# A nanobody against a bacterial stress responsive A/B barrel domain protein

The surface covered by this nanobody is largely helical and bordered by loops. Acidic side chains lie among small hydrophobic patches of valine, alanine and proline. All structures and binding effects described here are computed, and none is an experimental measurement.

Target sequence: MVNHIVLLKVRANVRPEVVEGLFGELEALRDKIPGITSFTGGPYSGPEGINKGFTHGFIMRFSDAGARDVYMDHPEHEVVKVRLREVLEAGPESLVAFDFEG

Starting nanobody: EVQLVESGGGLVQAGGSLRLSCAASGFTFSLYVMTWYRQAPGKEREWVAAISKRGSTAYADSVKGRFTISRDNSKNTVYLQMNSLKPEDTAVYYCNVQILTRARRVEDYWGQGTQVTVSS

Predicted complex (target, then binder):
Amino acid sequence: MVNHIVLLKVRANVRPEVVEGLFGELEALRDKIPGITSFTGGPYSGPEGINKGFTHGFIMRFSDAGARDVYMDHPEHEVVKVRLREVLEAGPESLVAFDFEG
Amino acid sequence: EVQLVESGGGLVQAGGSLRLSCAASGFTFSLYVMTWYRQAPGKEREWVAAISKRGSTAYADSVKGRFTISRDNSKNTVYLQMNSLKPEDTAVYYCNVQILTRARRVEDYWGQGTQVTVSS
């Protein structure tokens, strides 16, 4: 199993339903790209406020590293990724990806 | 125009091997994930194996350890080496590519399929 964790800094002027729609498109990739075993994601809801400016996150799980790599190159993922990047704060600090096996 | 042509199917006894080929044309082959699917009579089409543009591979659980997907970008060809074949592997095998168009739509392209029949 590979866990692909992504944290996002979504711009403050983006309406919540826009992000909900994009996460729905990410979840729908389970039906379009082989090897995705689960998806979960949502807005930050922690009580401590130590999110470092990240407003949203998701976890996508894959059967193995090969499946994750196929996903990374997949056109269906690319379509959603472009739209996701359009709602983020400018610059490279708006997205963190963290992958681990387990 | 995008074309995918499978070949290499046939009749083989259980425990045998076959190598399928899919010749591709009409697109820049090296930029895309290539995928094999199969469909047995009366069943839905199911995913078998995929290979990323950089050569990373993924397999359905039912074929792991027996099937190997590979690609040769110089020949615009994707392969499926099928070993230790079982009667349950009997199906039409299809090559597939999904291509992102300039309108940012994903288009599916399929070959005609090649029949694999595994006798007991």
């Amino acid at each position: 199993m590979v866990n692909h964790i992504v944290l996002l800094k979504v711009r403050a002027n983006v309406r919540p339903e826009v992000v909900e729609g994009l996460f729905g498109e990410l979840e729908a990739l389970r039906d379009k790209i082989p090897g995705i075993t689960s998806f979960t994601g949502g807005p930050y809801s922690g009580p401590e406020g130590i999110n470092k400016g990240f407003t949203h996150g998701f976890i996508m799980r894959f059967s193995d590293a090969g499946a994750r790599d196929v996903y990374m190159d997949h056109p269906e993922h690319e379509v959603v990724k472009v739209r996701l990047r359009e709602v983020l704060e400018a610059g490279p600090e708006s997205l963190v990806a963290f992958d681990f096996e387990g | 125009e995008v074309q995918l042509v499978e070949s290499g199917g046939g009749l083989v006894q259980a425990g045998g091997s076959l190598r399928l080929s899919c010749a591709a044309s009409g697109f820049t082959f090296s930029l895309y994930v290539m995928t094999w699917y199969r469909q047995a009579p009366g069943k839905e089409r199911e995913w078998v194996a995929a290979i990323s543009k950089r050569g990373s591979t993924a397999y359905a659980d039912s074929v792991k350890g027996r099937f190997t997907i590979s690609r040769d970008n110089s020949k615009n060809t994707v392969y499926l080496q099928m070993n230790s074949l079982k009667p349950e592997d009997t199906a039409v095998y299809y090559c597939n590519v999904q291509i992102l168009t300039r309108a940012r739509r994903v288009e599916d392209y399929w070959g005609q399929g090649t029949q694999v029949t595994v006798s007991s």

Residues are numbered sequentially along each chain, without an antibody numbering scheme. Each candidate carries substitutions in the binder and is compared with the parent sequence, the best design up to that point.

## Ala58Ser

The binder with Ala58Ser should bind about as avidly as the parent sequence. Either side chain at this CDR2 position rests against target Ala67, and the added hydroxyl finds no hydrogen-bond partner on the target. Alanine stays.

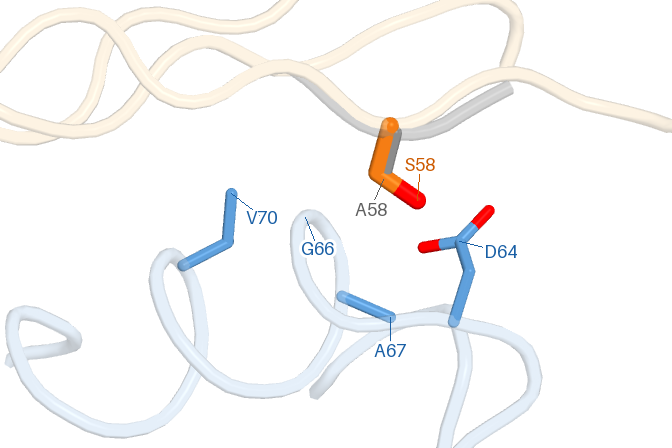
Ala58Ser near target Asp64, Gly66, Ala67 and Val70, with the old side chain gray, the new one orange and target residues blue. Only one of the repeated predictions is pictured each time, with dashes for its possible hydrogen bonds; the discussion ignores those that don't recur across predictions.

## Val106Ala

With the parent sequence as the baseline, Val106Ala lowers predicted affinity. Alanine in CDR3 still meets target Pro75 and Glu76, and binder Gln98 now touches Glu76 too. The smaller side chain probably buries less surface than valine, which is retained.

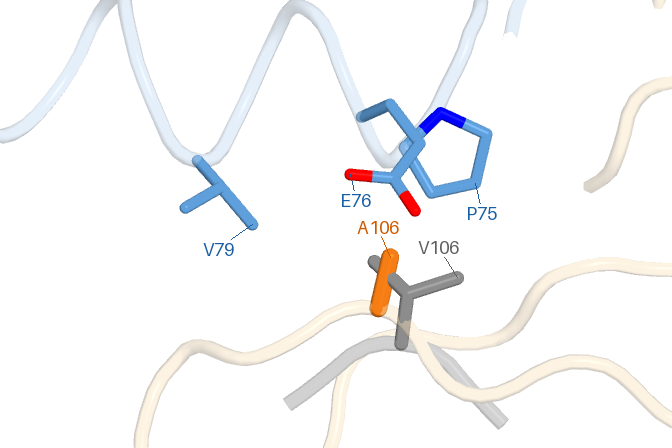
Val106Ala with target Pro75, Glu76 and Val79.

## Lys53Ser

Lys53Ser appears detrimental to modelled binding. This CDR2 residue keeps its backbone hydrogen bond to target Asp73, but trades packing against that residue for another hydrogen bond. Lysine's long chain and positive charge may suit the acidic surface better, and it stays.

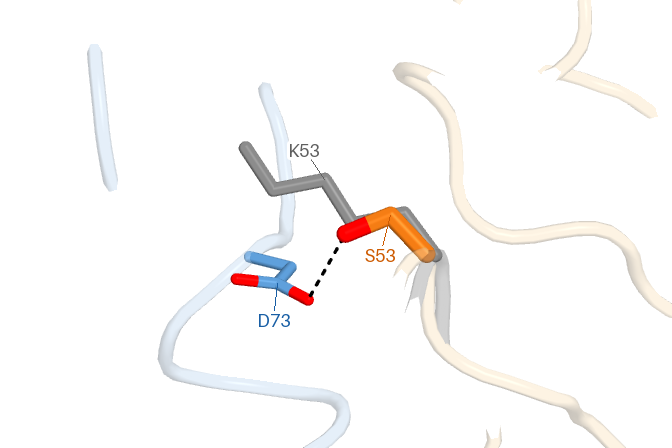
Lys53Ser beside target Asp73.

## Gln98Leu/Val106His

Per the model, Gln98Leu/Val106His probably lowers affinity sharply. No reliable complex emerges, and the pair is dropped. In CDR3, leucine cannot reproduce glutamine's hydrogen bond to target His74, while histidine puts a polar ring where valine meets target Pro75 and Glu76. Either could be responsible.

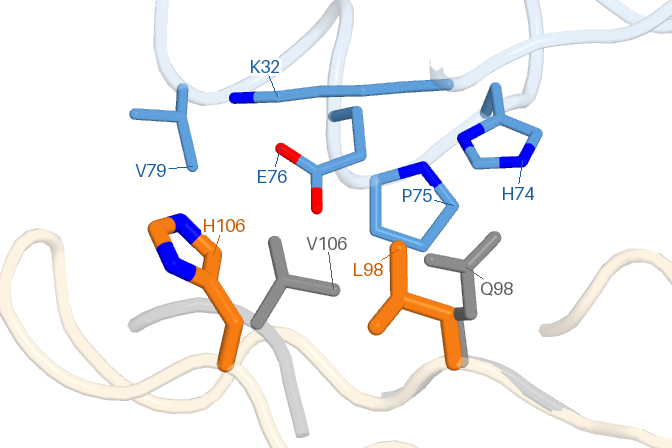
Gln98Leu/Val106His laid onto the parent's pose, with target Lys32, His74, Pro75, Glu76 and Val79.

## Leu100Gly

The computed binding call for Leu100Gly is a large loss. Leucine lies against target Glu78, whereas the glycine candidate has no dependable placement. Glycine removes that packing and may also loosen CDR3. Leucine is kept.

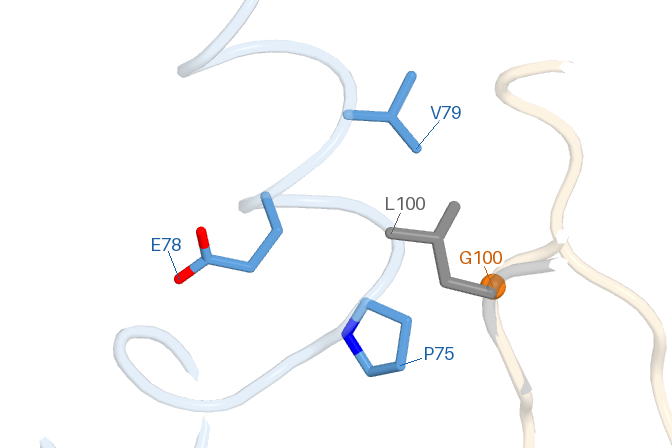
Leu100Gly with target Pro75, Glu78 and Val79.

## Ala50Leu

The Ala50Leu variant is predicted to bind far less strongly than the parent sequence, and is set aside. Alanine in CDR2 nestles against target Val70; with leucine, the model cannot settle on a complex. The space seems too shallow for a larger hydrophobic group.

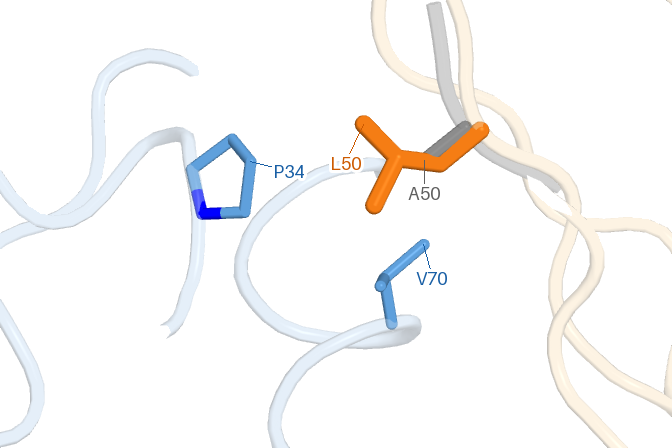
Ala50Leu near target Pro34 and Val70.

## Tyr32Phe/Ser52Asn

The binder with Tyr32Phe/Ser52Asn should bind about as avidly as the parent sequence, which remains in place. Neither ring at CDR1 position 32 steadily touches the target. In CDR2, Asn52 preserves serine's packing on target Val70 and Asp73, adding hydrogen bonds to Asp73 and the Asp69 backbone. Contact with Val70 also passes from binder Ala50 to Ala58. The new bonds may merely repay the cost of displacing water.

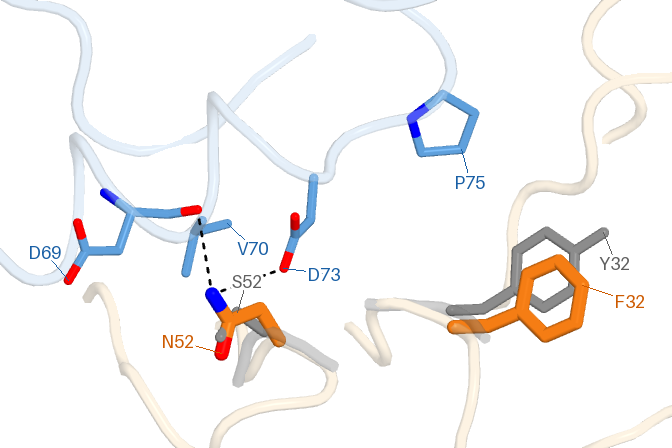
Tyr32Phe/Ser52Asn with target Asp69, Val70, Asp73 and Pro75.

## Tyr32Arg/Leu100Trp

Against the parent sequence, Tyr32Arg/Leu100Trp greatly lowers predicted affinity and is discarded. No credible binding geometry is found. Tryptophan may be too bulky for leucine's place against target Glu78, but the new charge at position 32, previously without a steady contact, could also contribute.

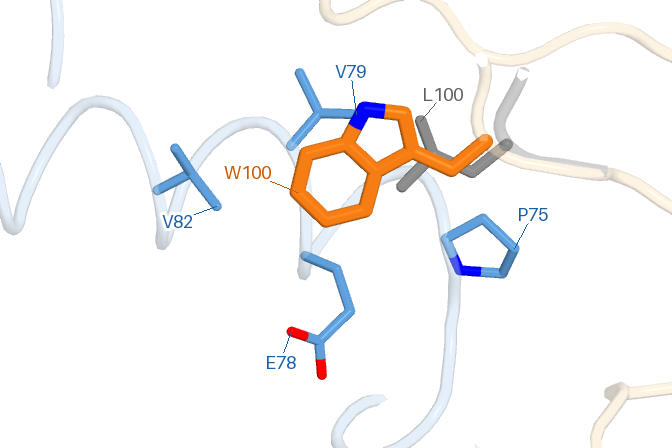
Leu100Trp with target Pro75, Glu78, Val79 and Val82.

## Val33Ile/Ser56Phe

Val33Ile/Ser56Phe appears severely detrimental to modelled binding and is not kept. In the parent sequence, CDR1 Val33 touches target Asp73 and CDR2 Ser56 hydrogen-bonds to target Asp69. Both substitutions add bulk, one removes a hydroxyl, and the resulting complex is too uncertain to interpret.

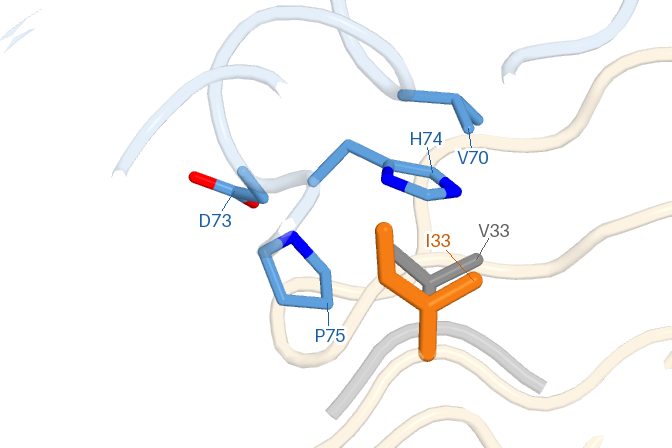
Val33Ile with target Val70, Asp73, His74 and Pro75.

## Ser56Phe

Per the model, Ser56Phe alone probably lowers affinity, so serine stays. The ring rests on target Asp69 but cannot hydrogen-bond to it. Binder Ser52 gains a hydrogen bond to target Asp73, while binder Ala50 leaves target Val70. The milder loss suggests that Val33Ile adds to the damage in the preceding pair.

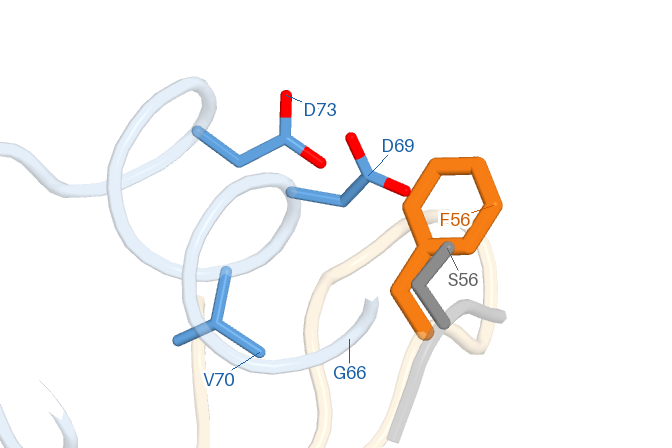
Ser56Phe with target Gly66, Asp69, Val70 and Asp73.

## Tyr32Trp/Asp108Glu

The computed binding call for Tyr32Trp/Asp108Glu is a gain, and this candidate becomes the parent sequence. Tryptophan reaches target Pro75, which tyrosine does not steadily contact. Neither acid at CDR3 position 108 engages the target consistently. Aromatic packing on proline is a plausible explanation, although neither substitution is tested alone.

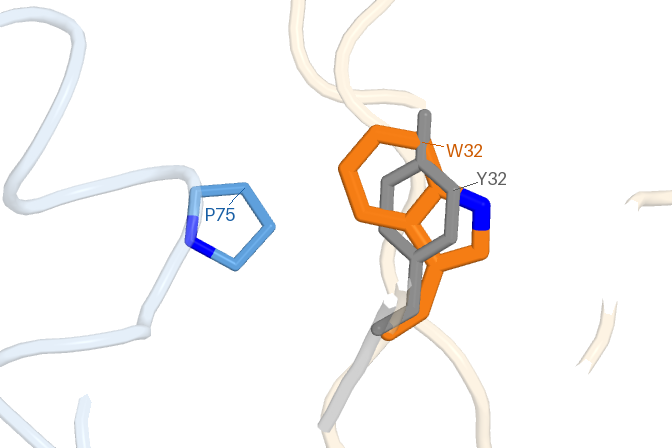
Tyr32Trp beside target Pro75.

## Ala58Leu

The Ala58Leu variant is predicted to bind more strongly than the parent sequence and replaces it. Leucine keeps the contact with target Ala67 and extends to Pro34, probably burying more hydrophobic surface. Binder Lys53 regains its backbone hydrogen bond to target Asp73, although binder Val33 and Trp47 lose touch with target His74 and Gly35, respectively.

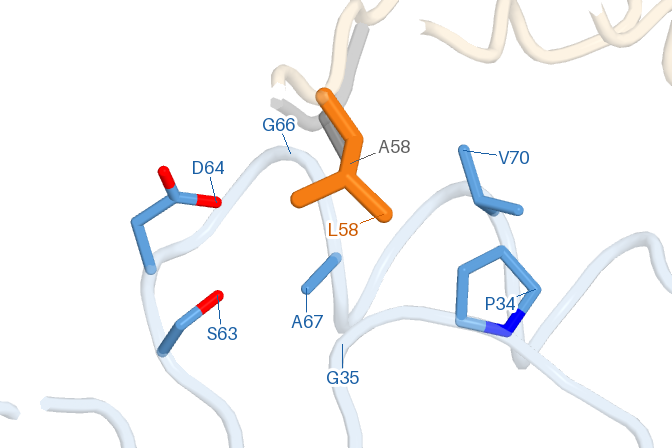
Ala58Leu with target Pro34, Gly35, Asp64, Ala67 and Val70.

## Ser52Asp

The binder with Ser52Asp should bind far less avidly than the parent sequence. Position 52 still touches target Val70, but target Asp73 loses its packing with binder Val33 and its bond to the Lys53 backbone. Since similarly sized, neutral asparagine is tolerated earlier, repulsion from target Asp69 and Asp73 is the likely cause. Serine stays.

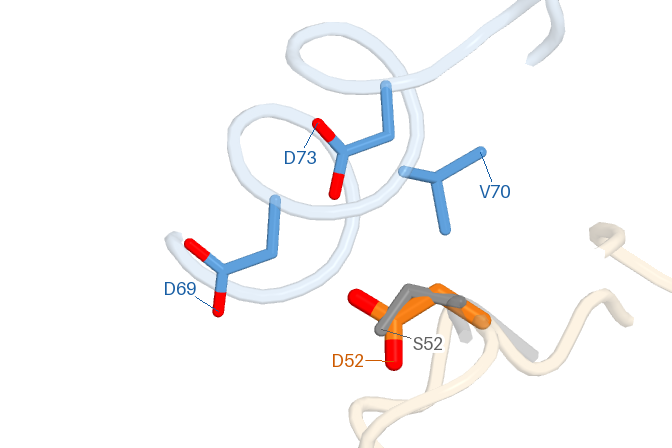
Ser52Asp with target Asp69, Val70 and Asp73.

## Leu58Tyr/Val106Arg

With the parent sequence as the baseline, Leu58Tyr/Val106Arg lowers predicted affinity steeply and is dropped. The model offers no trustworthy complex. Tyrosine may overfill the space by target Pro34 and Ala67, or arginine may fit poorly against target Pro75 despite nearby Glu76; the effects cannot be separated.

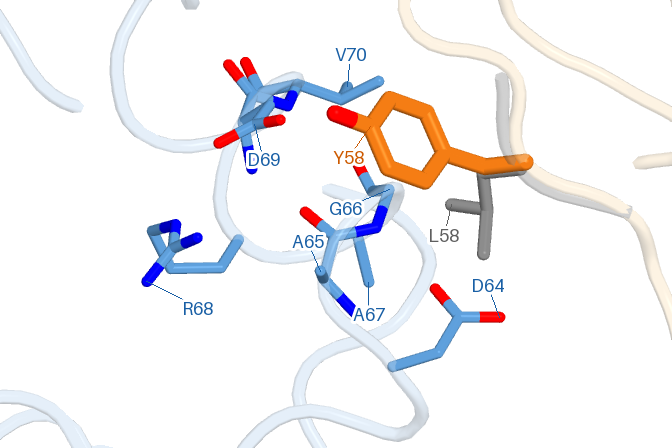
Leu58Tyr laid onto the parent's pose, with target Asp64 through Val70.

## Ala50Phe

Ala50Phe appears strongly detrimental to modelled binding, so alanine remains. The ring touches target Pro34 as well as Val70, but binder Val33 loses Val70 and the binder's Lys53 backbone releases target Asp73. As with leucine here, extra bulk probably keeps neighboring residues from seating.

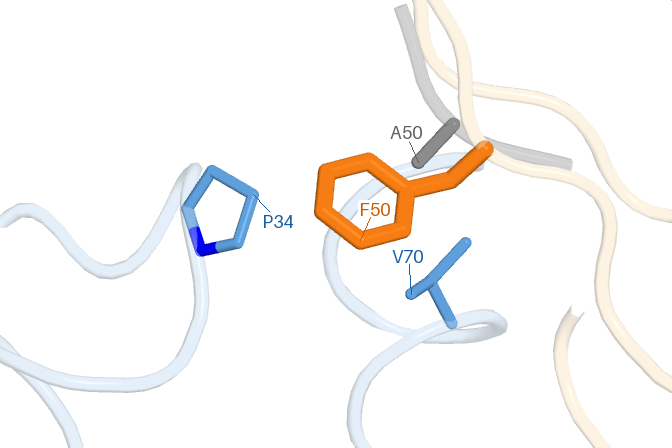
Ala50Phe near target Pro34 and Val70.

## Phe29Asp/Leu58Ala

Per the model, Phe29Asp/Leu58Ala probably boosts affinity, and it becomes the parent sequence. CDR1 position 29 has no steady target contact before or after. Ala58 gives up target Pro34 but touches Ala67 and Val70. Binder Leu31 now settles on target Asp73, Pro75 and Glu78, while binder Trp32, Val33 and Ala50 lose their respective contacts with target Pro75, Asp73 and Val70. Because leucine at 58 is favored earlier, a CDR1 rearrangement prompted by Asp29 is plausible, but that substitution is never isolated.

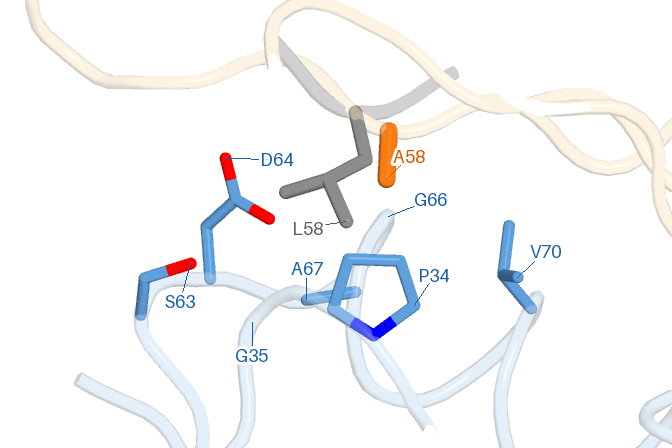
Leu58Ala with target Pro34, Gly35, Asp64, Ala67 and Val70.

## Tyr59Glu

The computed binding call for Tyr59Glu is essentially no change, and tyrosine is retained. Either CDR2 residue only grazes target Asp64, which may explain why the new charge matters little. Binder Ala58 shifts its contact from target Val70 to Gly66.

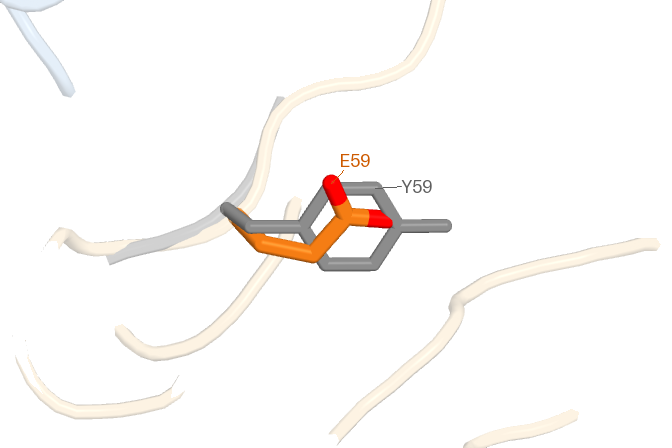
Tyr59Glu, with no target residue close enough to be drawn.

## The resulting design

The best design carries Phe29Asp/Tyr32Trp/Asp108Glu, with position 58 back at alanine. It is predicted to bind far more strongly than the starting nanobody, through a confidently modelled interface.

Final sequence: EVQLVESGGGLVQAGGSLRLSCAASGFTDSLWVMTWYRQAPGKEREWVAAISKRGSTAYADSVKGRFTISRDNSKNTVYLQMNSLKPEDTAVYYCNVQILTRARRVEEYWGQGTQVTVSS

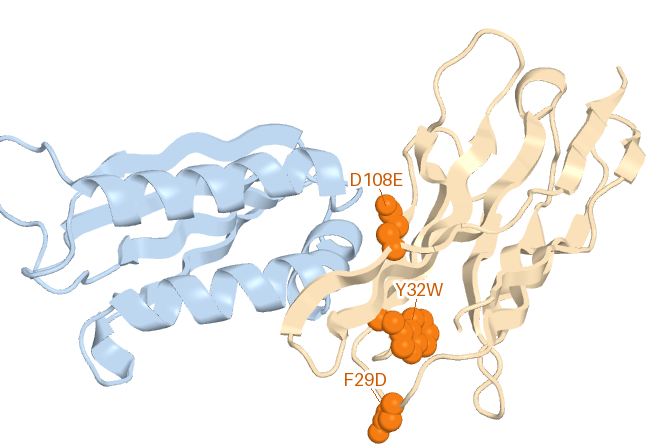
The final complex, with the target pale blue, the binder pale orange and side chains that differ from the start as orange spheres.

## What the predictions favor

The interface centers on the target stretch from Val70 to Glu78. The predictions favor moderately sized aliphatic binder residues around target Pro75, supplied by Leu31, Val33, Leu100 and Val106. Near target Asp69 and Asp73, they favor neutral hydrogen-bond donors at binder positions 52 and 56, and lysine over serine at 53.

Binder Gln98 hydrogen-bonds to target His74 and the Lys32 backbone, and framework Trp47 covers target Pro34 and Gly35. Salt bridges join binder Lys64 to target Asp64 and binder Arg104 to target Glu78, though their individual worth is untested. Position 58 accommodates alanine, serine or leucine. Asp29 and Trp32 accompany predicted gains, each with a partner substitution, yet neither steadily touches the target in the final complex.

The predictions argue against bulk at binder position 50, negative charge at 52, phenylalanine at 56, and trimming the side chains at 100 or 106. An added contact is no guarantee of better predicted binding, especially when neighboring residues lose their hold on target Val70 and Asp73.